The target, a DUF910 family protein from Lactobacillales: MAIASRNYRTLYDVQQLLKEFNVFVYVGKRLYDIELMAIELDNLYQSGVVDNSTYTKAKIVLRKEHREEQTRIKRGKLY

The starting antibody Fv: VH: QVQLVQSGAEVKKPGASVKVSCKASGYNFSTHKINWVRQAPGQGLEWMGWISAFFENSDYAQKVQGRVTMTADTSTSTAYMDLRSLRSDDTAVYYCAREGNSRHHYYIDVWGQGTTVTVSS VL: DIVMTQTPLSLSVTPGQPASISCKSSQSVLDFFGYTDLYWYLQKPGQPPQLLIYEASNRFSGVPDRFSGSGSGTDFTLKISRVEAEDVGIYYCMQLGVTPATFGQGTKVEIK

This is the structural model for those sequences.
Amino acid sequence: MAIASRNYRTLYDVQQLLKEFNVFVYVGKRLYDIELMAIELDNLYQSGVVDNSTYTKAKIVLRKEHREEQTRIKRGKLY
Amino acid sequence: QVQLVQSGAEVKKPGASVKVSCKASGYNFSTHKINWVRQAPGQGLEWMGWISAFFENSDYAQKVQGRVTMTADTSTSTAYMDLRSLRSDDTAVYYCAREGNSRHHYYIDVWGQGTTVTVSS
Amino acid sequence: DIVMTQTPLSLSVTPGQPASISCKSSQSVLDFFGYTDLYWYLQKPGQPPQLLIYEASNRFSGVPDRFSGSGSGTDFTLKISRVEAEDVGIYYCMQLGVTPATFGQGTKVEIK
Repeated sequence: MAIASRNYRTLYDVQQLLKEFNVFVYVGKRLYDIELMAIELDNLYQSGVVDNSTYTKAKIVLRKEHREEQTRIKRGKLY
Repeated sequence: QVQLVQSGAEVKKPGASVKVSCKASGYNFSTHKINWVRQAPGQGLEWMGWISAFFENSDYAQKVQGRVTMTADTSTSTAYMDLRSLRSDDTAVYYCAREGNSRHHYYIDVWGQGTTVTVSS
Repeated sequence: DIVMTQTPLSLSVTPGQPASISCKSSQSVLDFFGYTDLYWYLQKPGQPPQLLIYEASNRFSGVPDRFSGSGSGTDFTLKISRVEAEDVGIYYCMQLGVTPATFGQGTKVEIK
């Protein structure tokens, strides 16, 4: 399926997009991995490798996941 | 080279507002958080919050919650901190500082030169 | 909020001699994944803070090896093996493990 036609819903979907361009985000601290994925996604977009439609779809997922993870950390007072 | 350049010194009366700017260069502004830290005369450093343009999200220290708004303009690579209802104990040097990384490590690594805000009657 | 307590608050050192600064947190500074998010900064006179040590013991790029950090849990130490004139300033520990980020009070290091 064309990259621009994909349904992007989860961090896994964005991770697979990045992987197709040989970008492998380390899965360690989930919040920081989300932030690193944003850096790498934006680099692909600015270089013209990923089009605006794909960039926007992936960005929406990263924004949602980031807010949820941050809320989880703040409210859970992680142990 | 990564650089943060802040707006100039401000003198304000109690009850007024101040808006400090922080222009970034040498890196991808949108995807790195900008933190704001202040330092009252002769005192230590106090974290105020951060803003992320990419995530359209921010987090503020409880002490300034309700009086501060942090914003970012990606078209100019500039972050802003707006502090309202100023009091004399808001007199401080205000720093912006970016959150950088080395793949798996995050740290606040580059600081602006500071903006002196004086609140006096 | 995590309170970061530094000792001493002031330190006067003969050039070439060692210096040691303690930082104690009121509770653990481990983050979500168990990393120790403890940092050391130097603020030289008239300058913004500059990063020295991240994650308790890692020297930031360009920082001389006379600076070393150690500690775990709630007790952390910054050591300067041989203090030089350019090391003068105020040293701060900071934690990022638990929101909000908090700094110690600072330790002023002077040359006598």

The site was mostly helical. Heavy-chain loops covered target residues Y32 to D42 and Y55 to K74, while the light chain met K29 and I73. Antibody residues carry H: (heavy) or L: (light), target residues have no prefix, and numbering is sequential along each chain. All structures and outcomes here are model predictions, untested by experiment.

## Step 1: H:N101

H:N101->L came out ahead in the prediction and became the working design. In CDR-H3, asparagine had only grazed L36 and I39, whereas leucine nestled against Y32, E35, L36 and I39. That nonpolar packing apparently outweighed the loss of hydrogen bonds from H:Y106 to the target backbone.

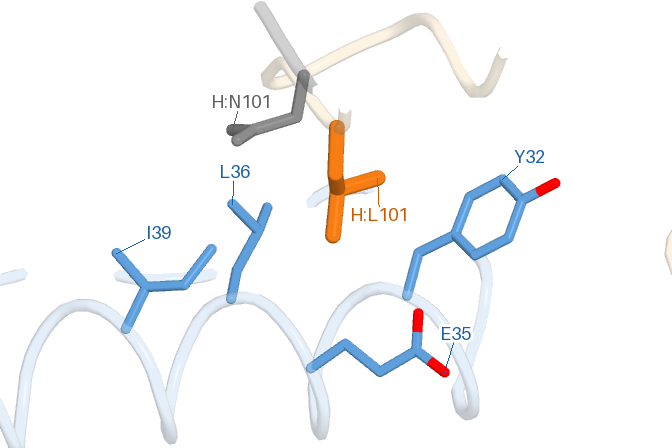
H:N101->L, with the old side chain gray, the new one orange, and target Y32, E35, L36 and I39 blue. These views use one predicted model apiece and draw its polar contacts as dashes; the text follows the consensus of the predictions, so the two can differ.

## Step 2: H:F54 and H:L101

H:F54->Q/H:L101->I fell behind the working design. The CDR-H2 phenylalanine had rested against A38, Y55, K59 and L62. Now the antibody sat differently, with glutamine hydrogen-bonding to K64 and isoleucine meeting I60, R63 and K64. Either change could have upset the original packing.

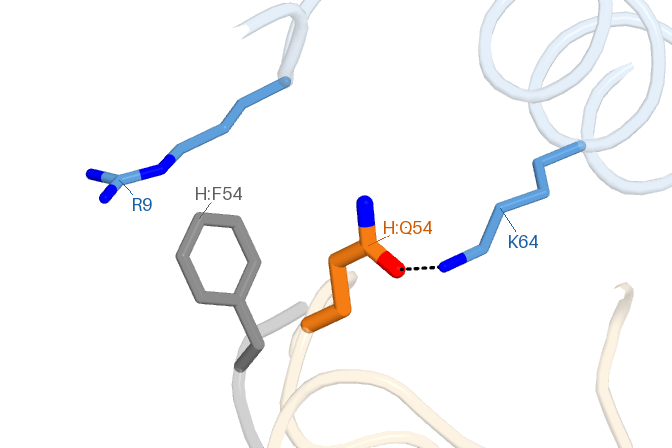
H:F54->Q near R9 and K64, with the old binder overlaid on the new pose.

## Step 3: L:F32

L:F32->Y came out about level and was not kept. In CDR-L1, phenylalanine had touched R72, I73, G76 and L78. Tyrosine found no lasting partner, suggesting that those contacts mattered little.

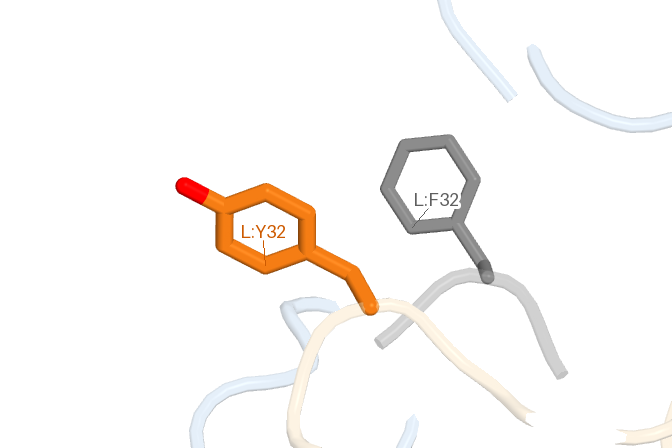
L:F32->Y, old binder overlaid on the new pose, with no target residue close enough to draw.

## Step 4: H:N57 and L:T99

The prediction put H:N57->E/L:T99->E ahead, and both changes were carried forward. In CDR-H2, asparagine had hydrogen-bonded to R67; glutamate bonded to H66 and lay against H66 and R67. In CDR-L3, previously disengaged position 99 now brushed K74 and K77. Negative charge plausibly suited this basic stretch, though neither change was tried alone.

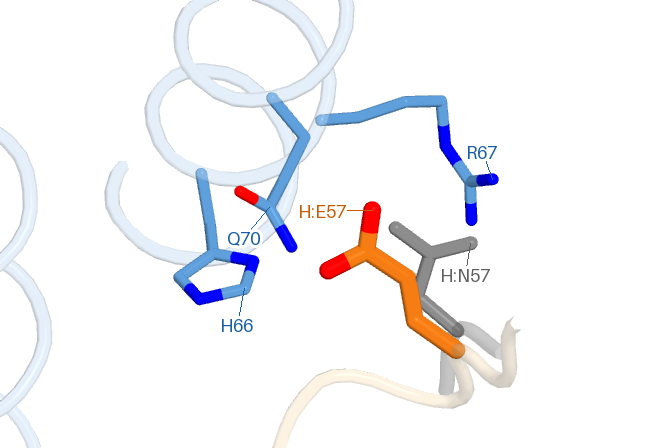
H:N57->E beside H66, R67 and Q70.

## Step 5: H:S52 and L:F32

H:S52->Y/L:F32->Y landed far behind. Beforehand, H:S52 had no stable contact and L:F32 touched I73; afterwards, the antibody could not be placed reliably. Since the light-chain change had been neutral earlier, crowding by a bulky tyrosine in CDR-H2 seemed the likelier cause.

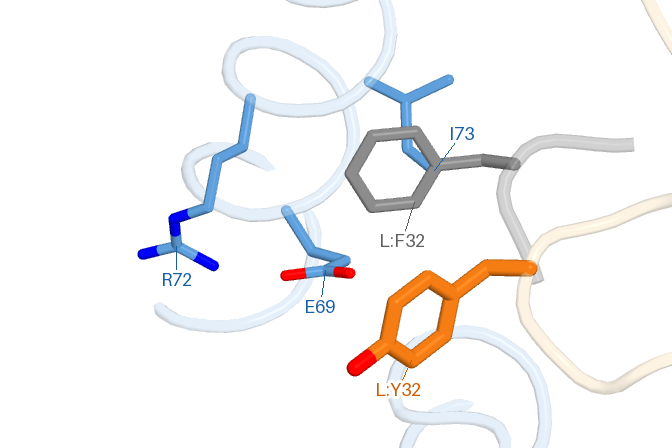
L:F32->Y overlaid on the earlier pose, near E69, R72 and I73.

## Step 6: H:F55 and H:E57

With H:F55->K/H:E57->Y, the design came out far behind. Phenylalanine had fitted among I34, E35, A38, L62, R63 and H66. In a new binding arrangement, lysine formed a salt bridge with E68, and tyrosine met R72 instead of H66 and R67. Lysine probably suited the ring's partly nonpolar niche poorly, though losing glutamate may also have hurt.

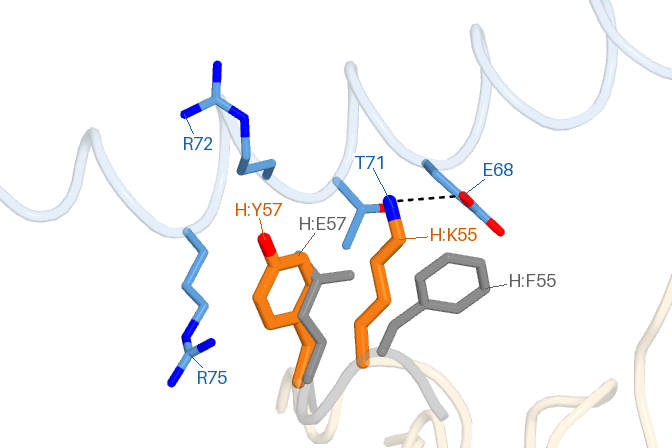
H:F55->K/H:E57->Y near E68 and R72, old binder overlaid on the new pose.

## Step 7: L:F33 and L:V98

L:F33->V/L:V98->I roughly tied with the working design, which stayed unchanged. The smaller residue at 33 kept K29 but lost R30, and position 98 loosened its contact with K77, apparently at little cost.

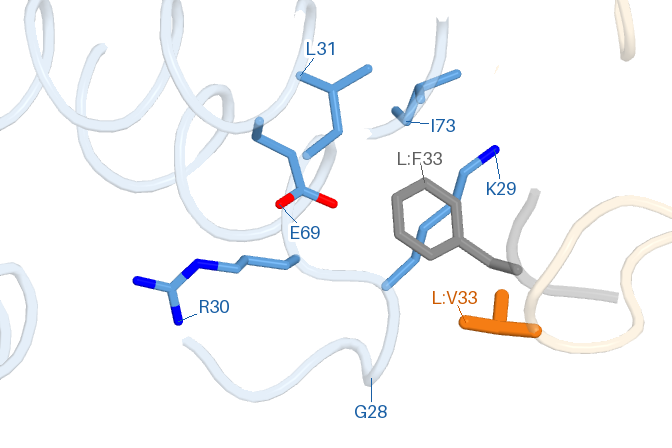
L:F33->V with K29, R30 and neighboring target residues.

## Step 8: L:F33 and L:V98

L:F33->L/L:V98->Y finished behind in the prediction. Again K29 was retained, R30 was lost and K77 was only skimmed, so the contacts did not explain why this pair fared worse.

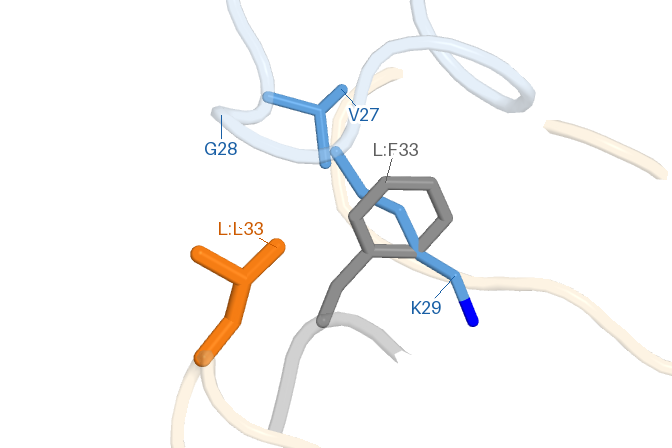
L:F33->L near V27, G28 and K29, old binder overlaid on the new pose.

## Step 9: H:T31 and H:R103

H:T31->W/H:R103->I dropped far behind. In CDR-H1, tryptophan lost threonine's contacts with I39 and D42. In CDR-H3, arginine's hydrogen bond to the F24 backbone gave way to isoleucine against I60. The antibody shifted, taking H:H32 and H:L101 off I39, perhaps because tryptophan was too large or the arginine bond was missed.

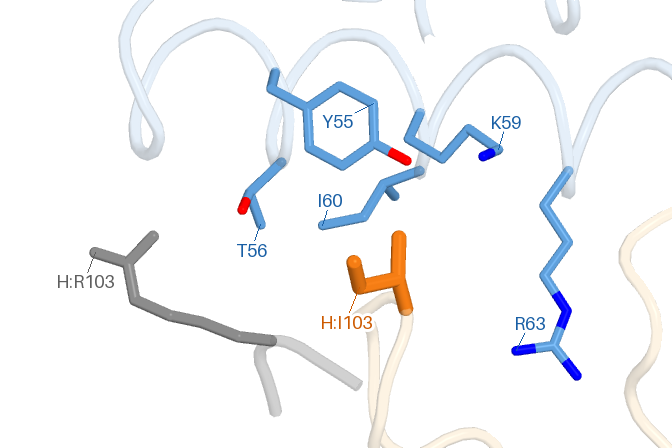
H:R103->I near K59, I60 and R63, old binder overlaid on the new pose.

## Step 10: H:F54 and L:D37

The prediction placed H:F54->M/L:D37->E far behind. Methionine kept A38 and K59 and reached D42, but lost Y55 and L62, while either acid at light-chain position 37 merely grazed Y32. A flexible chain may have replaced the flat ring poorly, although contacts with I39, F24 and R30 also disappeared elsewhere.

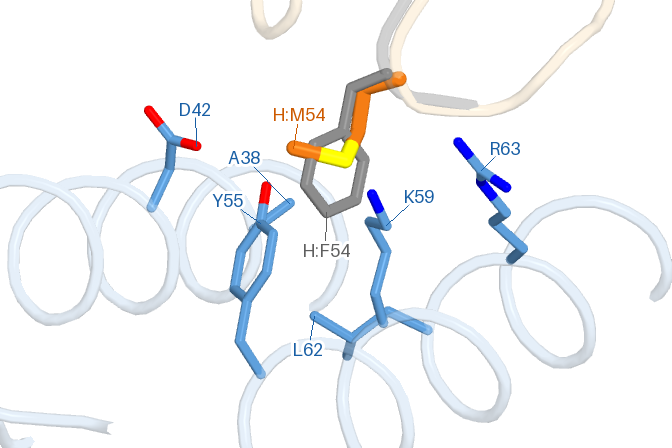
H:F54->M among A38, D42, Y55, K59, L62 and R63.

## Step 11: L:F32 and L:F33

L:F32->Y/L:F33->N ended about even and was set aside. Position 32 left I73 for glancing contact with K29 and R30. Asparagine at 33 exchanged ring packing on those residues for a hydrogen bond to the G28 backbone, possibly a fair trade.

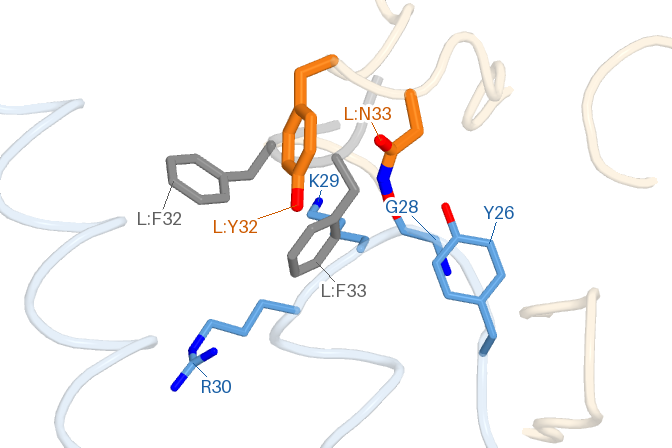
L:F32->Y/L:F33->N near G28, K29 and R30, old binder overlaid on the new pose.

## Step 12: H:E57 and L:G97

H:E57->R/L:G97->F came out far behind. Arginine lost the bond to H66 and placed positive charge against R67. In CDR-L3, phenylalanine reached K29, which glycine had not, while L:F33 lost K29 and R30. Charge repulsion, competition around K29 or both could have been responsible.

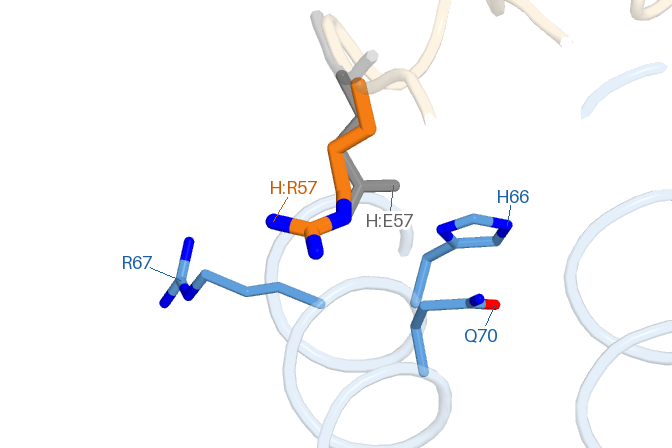
H:E57->R beside H66, R67 and Q70.

## Step 13: H:F54 and H:L101

H:F54->H/H:L101->I left the design far behind in the prediction. The antibody relocated, with histidine hydrogen-bonding to the Y8 backbone and isoleucine touching I60. As in step 2, a more polar residue at 54 and a differently branched one at 101 abandoned both original patches, and their effects could not be separated.

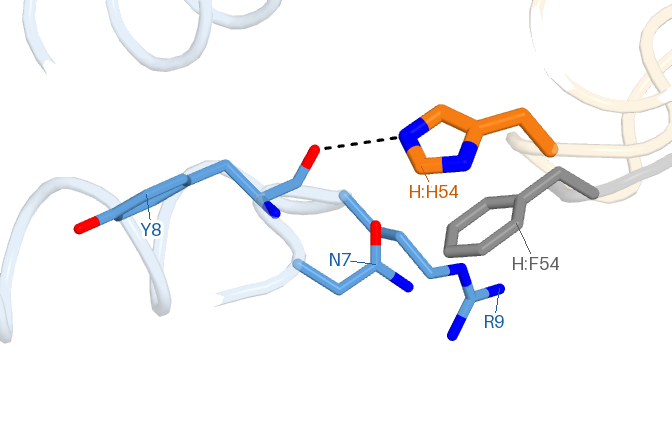
H:F54->H near N7, Y8 and R9, old binder overlaid on the new pose.

## Step 14: H:H105 and L:F32

H:H105->S/L:F32->Y stayed about level and was not adopted. Serine in CDR-H3 brushed Y32, where histidine had made no lasting contact, and tyrosine let go of I73. The bond from H:R103 to F24 vanished too, perhaps offset by a new one from the H:H104 backbone to K29.

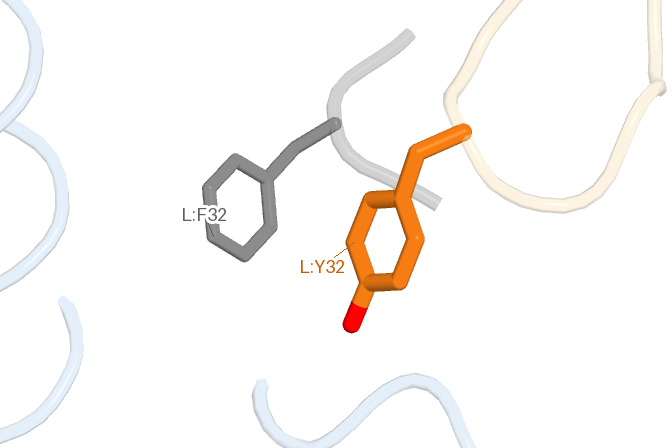
L:F32->Y, old binder overlaid on the new pose, with no target residue in drawing range.

## Step 15: H:Y106 and L:Y35

H:Y106->L/L:Y35->D moved ahead in the prediction, and both changes were kept. Leucine in CDR-H3 preserved tyrosine's contact with Y32. Aspartate in CDR-L1 stayed against K29 and added a salt bridge to it. That charge pairing was a plausible source of the gain, though it was not isolated. Meanwhile, H:H104 gained V27 and H:L101 lost I39.

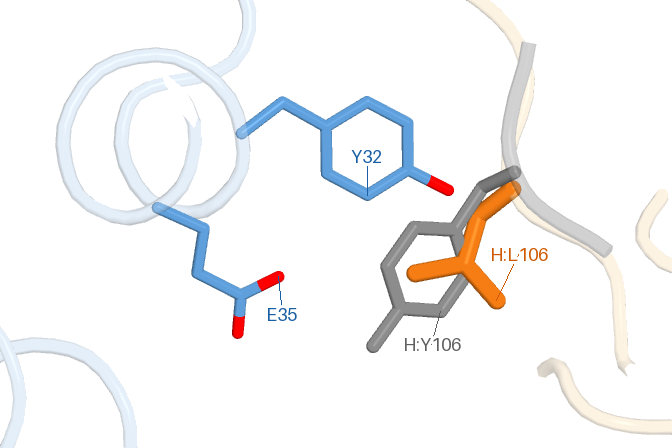
H:Y106->L beside Y32 and E35.

## The resulting design

The best design combined H:N101->L/H:N57->E/L:T99->E/H:Y106->L/L:Y35->D and came out far ahead of the start, with a confidently predicted interface.

Its sequence: VH: QVQLVQSGAEVKKPGASVKVSCKASGYNFSTHKINWVRQAPGQGLEWMGWISAFFEESDYAQKVQGRVTMTADTSTSTAYMDLRSLRSDDTAVYYCAREGLSRHHLYIDVWGQGTTVTVSS VL: DIVMTQTPLSLSVTPGQPASISCKSSQSVLDFFGDTDLYWYLQKPGQPPQLLIYEASNRFSGVPDRFSGSGSGTDFTLKISRVEAEDVGIYYCMQLGVEPATFGQGTKVEIK

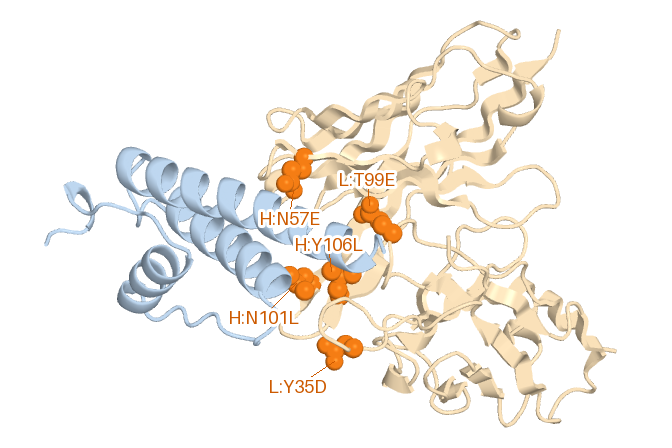
The final complex, with the target pale blue, the binder pale orange and the changed side chains as orange spheres.

## What this target wants

The predictions favored a nonpolar core: H:F54 and H:F55 against the helical surface around A38 and L62, and H:L101 against Y32, E35 and L36. That leucine was the only gain traced to a single change. Nearby, leucine sufficed at H:106.

Around the core, they favored complementary charges: H:E56 with R63, H:E57 by H66 and R67, H:D59 with K74, L:D31 and L:D35 with K29, and H:K33 with E35. L:32 and L:33 tolerated some variation without a predicted benefit.

They disfavored designs that replaced either core phenylalanine, put arginine or tyrosine at H:57, or added large rings at H:31, H:52, L:97 or L:98. Each of those warnings came from paired changes, so the blame on any single position remains an inference.